Substitutions in a nanobody against an integrase SAM-like domain protein

The starting design was a nanobody of 117 residues, set against a largely helical patch on an integrase SAM-like N-terminal domain-containing protein from unclassified Deltaproteobacteria. All structures here were computed, and every verdict on binding came from a prediction of the interface, not from a measurement.

Target sequence: MSLANRMQQHWNEVKIFMKKEWPRFSGTTLQSINGNFDRFLFYLKDNYNNFPLEEAIARQKIQNFLNKLENLPE

Starting nanobody: EVQLVESGGGLVQPGGSLRLSCAASGGTSSSNVMGWFRQAPGKEREFVAAIDTGRGSTAYADSVKGRFTISADNSKNTAYLQMNSLKPEDTAVYYCAKLYPFFNYDWGQGTLVTVSS

Here is the predicted structure of the unmutated complex.
Amino acid sequence: MSLANRMQQHWNEVKIFMKKEWPRFSGTTLQSINGNFDRFLFYLKDNYNNFPLEEAIARQKIQNFLNKLENLPE
Amino acid sequence: EVQLVESGGGLVQPGGSLRLSCAASGGTSSSNVMGWFRQAPGKEREFVAAIDTGRGSTAYADSVKGRFTISADNSKNTAYLQMNSLKPEDTAVYYCAKLYPFFNYDWGQGTLVTVSS
Repeated sequence: MSLANRMQQHWNEVKIFMKKEWPRFSGTTLQSINGNFDRFLFYLKDNYNNFPLEEAIARQKIQNFLNKLENLPE
Repeated sequence: EVQLVESGGGLVQPGGSLRLSCAASGGTSSSNVMGWFRQAPGKEREFVAAIDTGRGSTAYADSVKGRFTISADNSKNTAYLQMNSLKPEDTAVYYCAKLYPFFNYDWGQGTLVTVSS
């Protein structure tokens, strides 16, 4: 299952995680993302500098969070 | 087109150290971000470390923080990964990359690192 599909499946938990990890995201931004990984990346680029670096970090953080949620190895 | 050439891989005992190098050549690149990824057999390629060579900002995967250090020499268009306190779980093919938005990366061919007794 792709990272994008896993994020959508667990959006309620991921939304809480995103609010903590990327505090510049407003509640309206999180509602707009609505579990969509491509929308998350667009808002990440819009709100954070150094996007290719931040994008790589973000993918890893979300993957690690989902693995812990699903009890998978990191 | 940018070409990336990795070197420095090899066999090392647990607790040992290796230094990987990645030289970039062959084109004009709009990205200042160079990174290292690794892929163990049967696993997905995973992020290890990245550096913004213009700003000096770095990032590390949690599994390597405190053990690995990424750096760059802009005069040589080269990024380095110093790997200390190596563990068997660090065994993988290590890939250098230039990072562009939306995971549009240029990749090297990889260098094998084996950590084994």

Residues are numbered sequentially along each chain, without an antibody numbering scheme. The nanobody's CDR3 laid Pro101, Phe102 and Phe103 across a surface formed by the target's Phe37, Leu41, Phe51, Pro52 and Arg59, and the backbone of both phenylalanines hydrogen-bonded to the target's Glu55. Alongside, the nanobody's Val33, Phe47, Ala59 and Leu99 met the stretch of target between Pro52 and Gln60. Each variant was built from the best design so far, called the reference, and compared with it.

The first variant changed CDR3 leucine 99 to phenylalanine and phenylalanine 103 to valine. Leu99 had rested on the target's Pro52, and Phe103 against its Phe37, Leu41, Glu55 and Arg59. Computed binding went down, and no reliable pose emerged. Valine may have been too small to replace the ring, or position 99 too cramped to accept one.

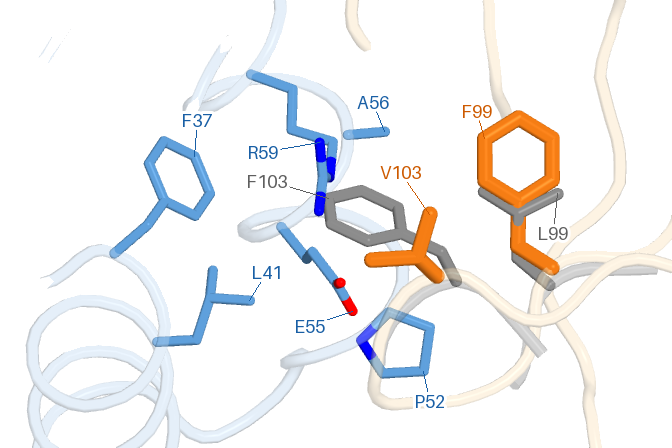
Leucine 99 to phenylalanine and phenylalanine 103 to valine, with old side chains in gray, new ones in orange and target residues, including Leu41, Pro52 and Arg59, in blue. Here and below, any dashes link polar atoms that lie close in one sampled model; the text follows the consensus of the predictions, so the two can differ.

Next, phenylalanine 102 to leucine was paired with phenylalanine 103 to aspartate. The first ring had touched the target's Leu41 and Phe51, and the second shared Leu41 with it. This variant was predicted to bind more weakly and could not be placed with confidence. It gave up much nonpolar surface and probably brought a negative charge near the target's Glu55, either of which could have been costly.

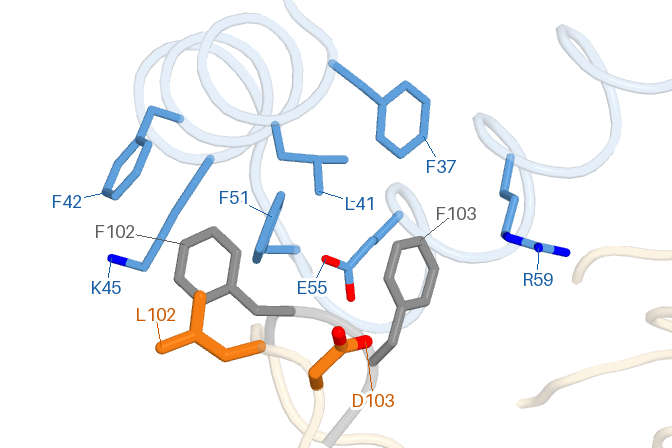
Phenylalanine 102 to leucine and phenylalanine 103 to aspartate, overlaid on the reference pose near the target's Leu41, Phe51, Glu55 and Arg59.

Another CDR3 variant combined leucine 99 to tyrosine with proline 101 to valine. Both original residues had contacted the target's Pro52, and Pro101 also lay on its Phe51. The pair was predicted to be harmful, leaving the binding mode uncertain. Added bulk at 99 and the loss of proline's rigidity were both plausible causes.

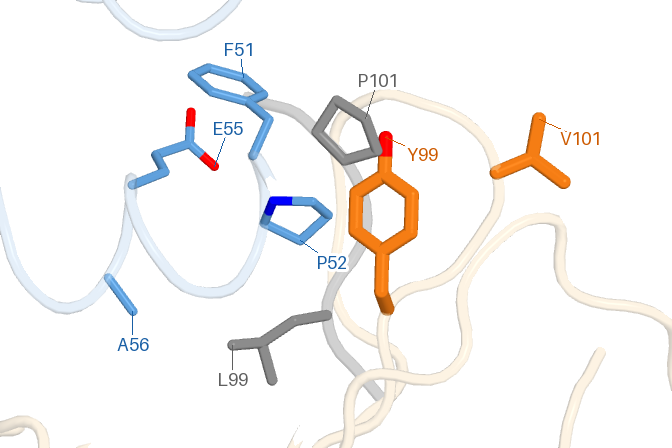
Leucine 99 to tyrosine and proline 101 to valine, superimposed on the reference pose beside the target's Phe51 and Pro52.

In CDR2, serine 57 to arginine replaced a residue that only brushed the target's Asn50 and Leu53. Computed binding stayed about level, so the reference was kept. The arginine lay along the target's Leu53 and formed a salt bridge with its Glu54. An exposed salt bridge may gain little more than it costs to strip water from the charges and order a long side chain.

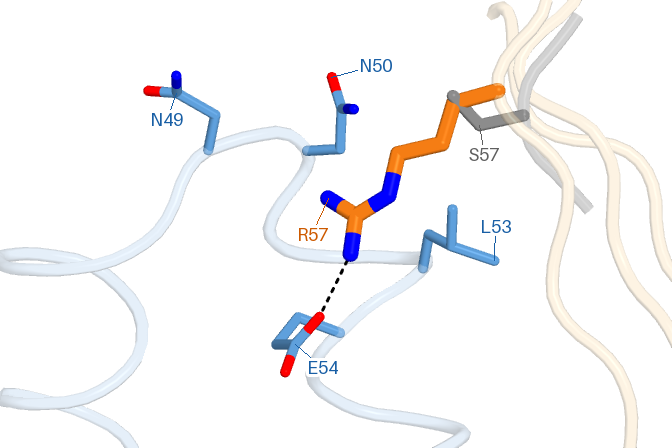
Serine 57 to arginine, with the target's Asn50, Leu53 and Glu54.

Arginine 55 to aspartate in CDR2 was then tried with leucine 99 to isoleucine. Arg55 had grazed the target's Asn49 and Asn50, while Leu99 sat on its Pro52. The combination was expected to reduce affinity, and it yielded no dependable pose. The charge reversal may have suited this region poorly, or isoleucine's branching near the backbone may have disturbed CDR3.

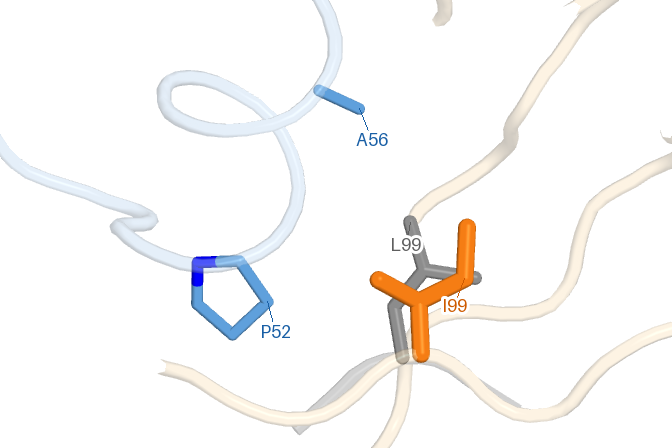
Leucine 99 to isoleucine, near the target's Pro52 and Ala56.

Proline 101 to valine was also tested alone, at the contact with the target's Phe51 and Pro52. The variant was predicted to bind more weakly, with no convincing placement on the target. Since valine is similarly small and nonpolar, greasiness was evidently not enough. Proline's ring probably supplied a particular fit or held the loop in shape.

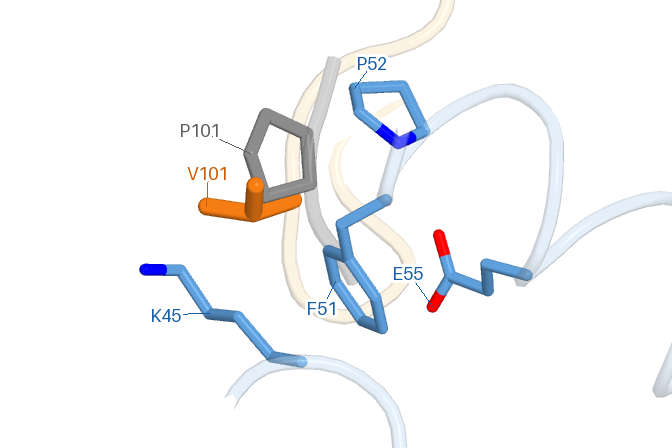
Proline 101 to valine, facing the target's Phe51 and Pro52.

The following variant took CDR2 alanine 50 to isoleucine and CDR3 phenylalanine 102 to aspartate. Ala50 had scarcely reached the target's Leu53, whereas Phe102 leaned on its Leu41 and Phe51. Computed binding fell, and the pose was unresolved. A carboxylate is a poor partner for such nonpolar residues, although crowding by the isoleucine could also have contributed.

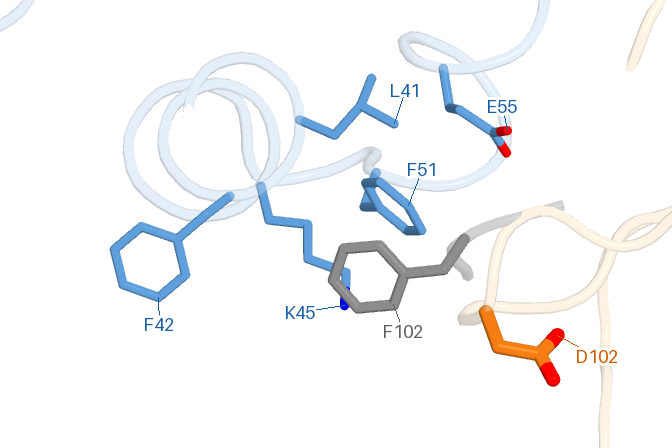
Phenylalanine 102 to aspartate, among the target's Leu41, Phe51 and Glu55.

The same two positions, one at the fringe of the target's Leu53 and the other on its Leu41 and Phe51, were next changed from alanine 50 to valine and phenylalanine 102 to tryptophan. This variant was predicted to bind more tightly and became the reference. Val50 settled against the target's Leu53. Trp102 kept the old contacts, including the backbone hydrogen bond to Glu55, and extended to the target's Lys45. Elsewhere, the nanobody's Phe47 lost its contact with the target's Ala56 and its hydrogen bond to Gln60, and the nanobody's Ala59 left Leu53. Fuller nonpolar packing seemingly outweighed these losses, though neither substitution could be credited alone.

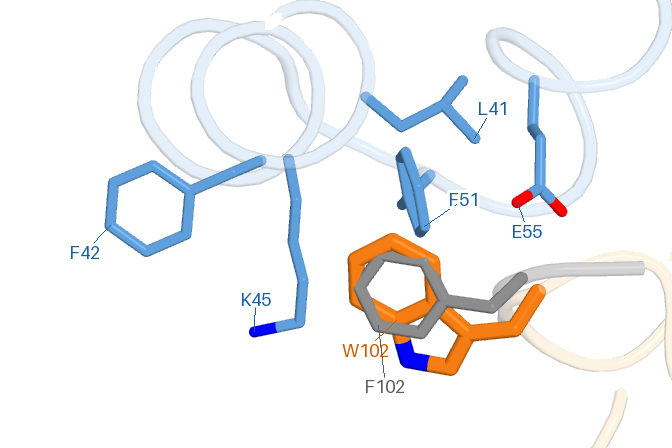
Phenylalanine 102 to tryptophan, with the target's Leu41, Phe42, Lys45 and Phe51.

On that background, aspartate 52 to phenylalanine in CDR2 was joined with tyrosine 100 to arginine in CDR3. Asp52 had hydrogen-bonded to the target's Asn50, and Tyr100 had lightly touched its Pro52 and Glu55. Computed binding dropped steeply, and no trustworthy complex was found. Phenylalanine could not make the aspartate's side-chain hydrogen bond, and the tyrosine may have been supporting its own loop.

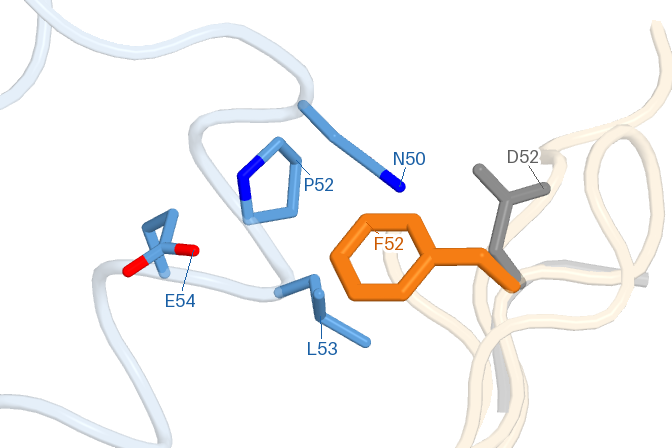
Aspartate 52 to phenylalanine, laid onto the reference pose by the target's Asn50, Pro52 and Leu53.

Serine 57 to arginine returned, now with glycine 54 to arginine, also in CDR2. Ser57 had been just within reach of the target's Leu53, and Gly54 had no consistent target contact. The pair was expected to enhance affinity greatly, and both substitutions were carried forward. Arg57 again lay on the target's Leu53 and paired with its Glu54, while Arg54 found no stable partner. Because the same salt bridge had made little difference earlier, the contacts did not explain the size of the gain. Longer-range attraction, a change in loop shape or the new background might have mattered.

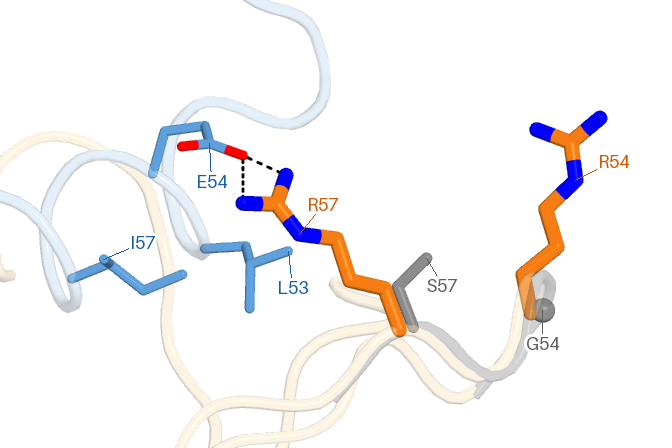
Glycine 54 to arginine and serine 57 to arginine, shown with the target's Leu53, Glu54 and Ile57.

Alanine 59 to tyrosine enlarged a CDR2 residue that touched the target's Ile57. Computed binding went up, making this variant the reference. Tyr59 retained that contact and reached along the helix to the target's Gln60 and Lys61. Those polar side chains have nonpolar stems, and the ring probably covered surface that alanine had left open.

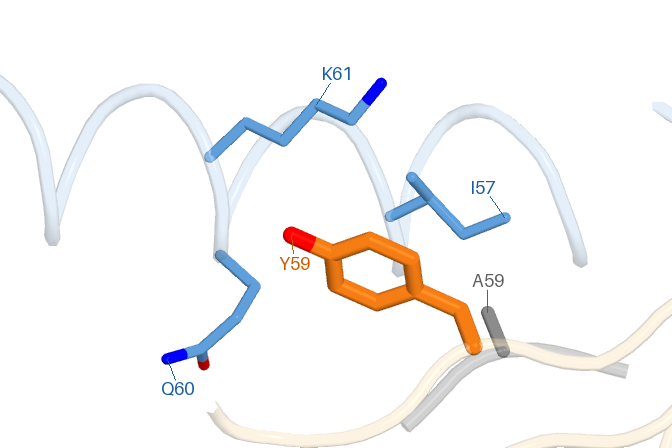
Alanine 59 to tyrosine, beside the target's Ile57, Gln60 and Lys61.

Valine 50 to tryptophan was then combined with leucine 99 to isoleucine. Val50 had been seated on the target's Leu53, and Leu99 by now only skimmed its Pro52 and Ala56. The variant was predicted to bind much more weakly and lacked a credible pose. Tryptophan was probably too large for the space, but isoleucine 99 had appeared in an earlier setback and remained a suspect.

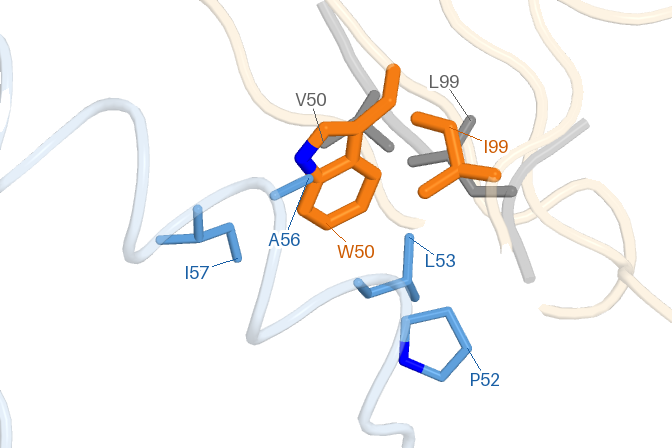
Valine 50 to tryptophan and leucine 99 to isoleucine, around the target's Pro52, Leu53 and Ala56.

A further variant changed valine 50 to alanine, at the contact with the target's Leu53, and tyrosine 100 to phenylalanine, at the margin of its Pro52 and Glu55. Together they were predicted to be very harmful. Ala50 hardly reached Leu53, Phe100 kept the same faint contacts, and the nanobody shifted on the target. Looser packing at 50 was a likely factor, though the missing tyrosine hydroxyl could not be ruled out.

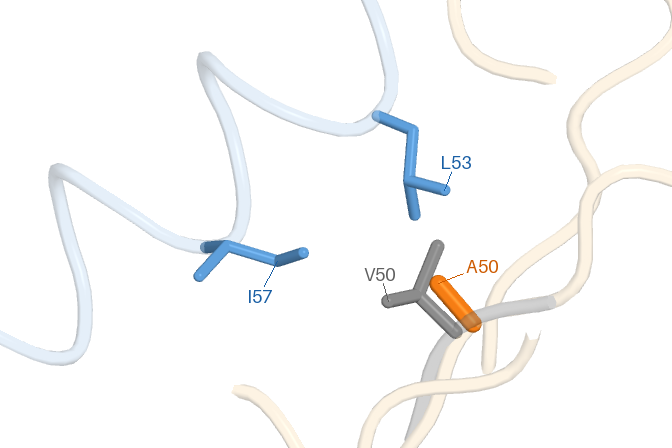
Valine 50 to alanine, near the target's Leu53 and Ile57.

Proline 101 to arginine altered the CDR3 residue lying on the target's Phe51 and Pro52. It was expected to reduce affinity sharply. Arg101 still touched both, but its positive charge came close to the target's Lys45. Repulsion may have added to the cost of losing proline, which the uncharged valine had already suggested.

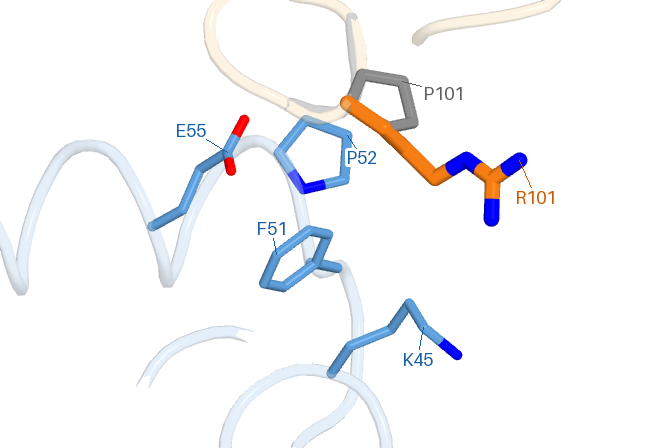
Proline 101 to arginine, with the target's Lys45, Phe51 and Pro52.

Tyrosine 59 to phenylalanine removed the hydroxyl from the ring that lay on the target's Ile57, Gln60 and Lys61. The substitution was predicted to be harmless but no real improvement, and tyrosine stayed. Phe59 made the same contacts, which suggested that the ring did the work.

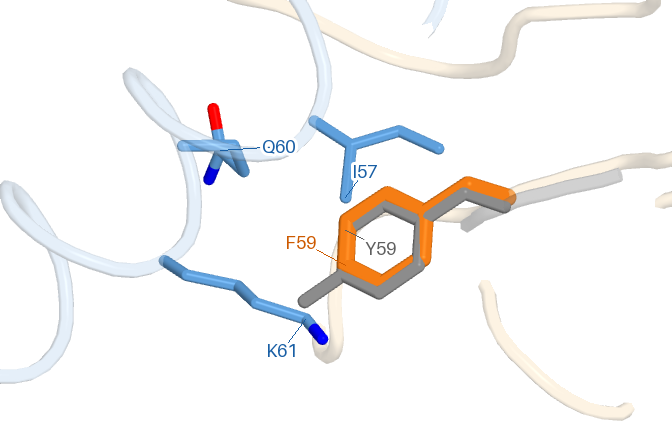
Tyrosine 59 to phenylalanine, against the target's Ile57, Gln60 and Lys61.

Phenylalanine 103 to glutamine replaced a residue that rested on the target's Leu41, Glu55 and Arg59, with a backbone hydrogen bond to Glu55. Computed binding went far down. Gln103 held no lasting contact with the target, and even the backbone bond was gone. The ring had probably anchored this part of CDR3 so that the bond could form.

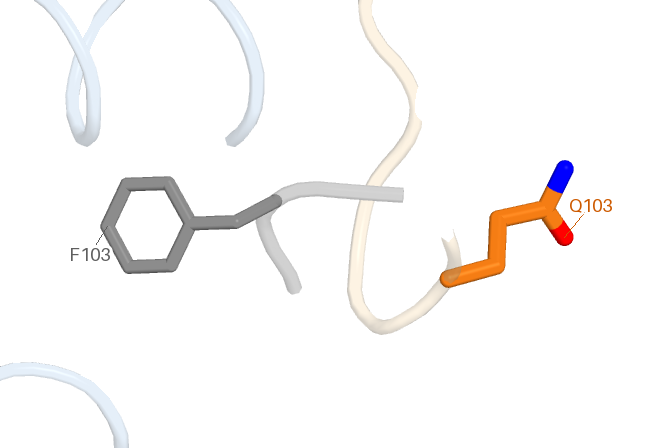
Phenylalanine 103 to glutamine, with the reference nanobody laid onto the new pose and no target residue near enough to draw.

Valine 50 to glutamine put a polar side chain where valine had met the target's Leu53. The variant was predicted to bind far more weakly, and its position on the target was left in doubt. A longer side chain with an amide that needs hydrogen-bond partners probably fitted this nonpolar spot badly.

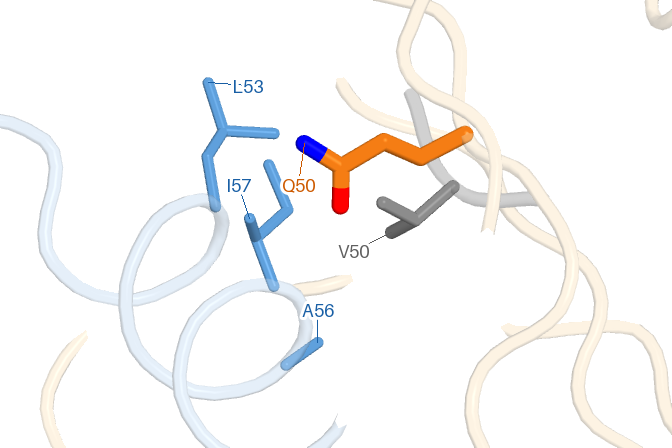
Valine 50 to glutamine, by the target's Leu53, Ala56 and Ile57.

The best design overall carried alanine 50 to valine, glycine 54 to arginine, serine 57 to arginine, alanine 59 to tyrosine and phenylalanine 102 to tryptophan. It was predicted to bind much more tightly than the starting nanobody, with a confidently modelled interface in which Trp102 also touched the target's Phe42.

Final nanobody: EVQLVESGGGLVQPGGSLRLSCAASGGTSSSNVMGWFRQAPGKEREFVAVIDTRRGRTYYADSVKGRFTISADNSKNTAYLQMNSLKPEDTAVYYCAKLYPWFNYDWGQGTLVTVSS

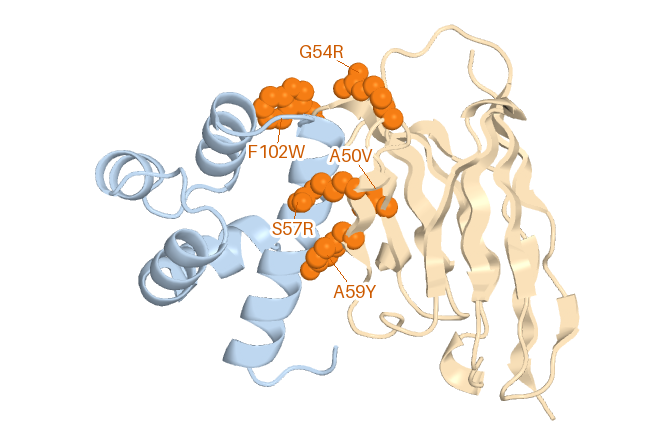
The whole final complex, with the target in pale blue, the nanobody in pale orange and the side chains that differ from the start as orange spheres.

Against this target, the predictions favored a CDR3 with proline at 101 on the target's Phe51 and Pro52, and large aromatics at 102 and 103 covering its Leu41 and neighbors while their backbone bonded to its Glu55. In CDR2 they favored a compact nonpolar valine at 50, which shared the target's Leu53 with the nanobody's Val33, and either tyrosine or phenylalanine at 59 along the target's Ile57, Gln60 and Lys61. Arginines at 54 and 57 were favored as a pair, with only Arg57 bridging to the target's Glu54. They also favored keeping the nanobody's Asp52, Arg55, Leu99 and Tyr100, although these were only ever changed in combination. The changes the predictions argued against were replacing Pro101, especially with a positive charge near the target's Lys45, putting smaller or polar residues at 102 or 103, and putting a polar or, less certainly, a bulky residue at 50.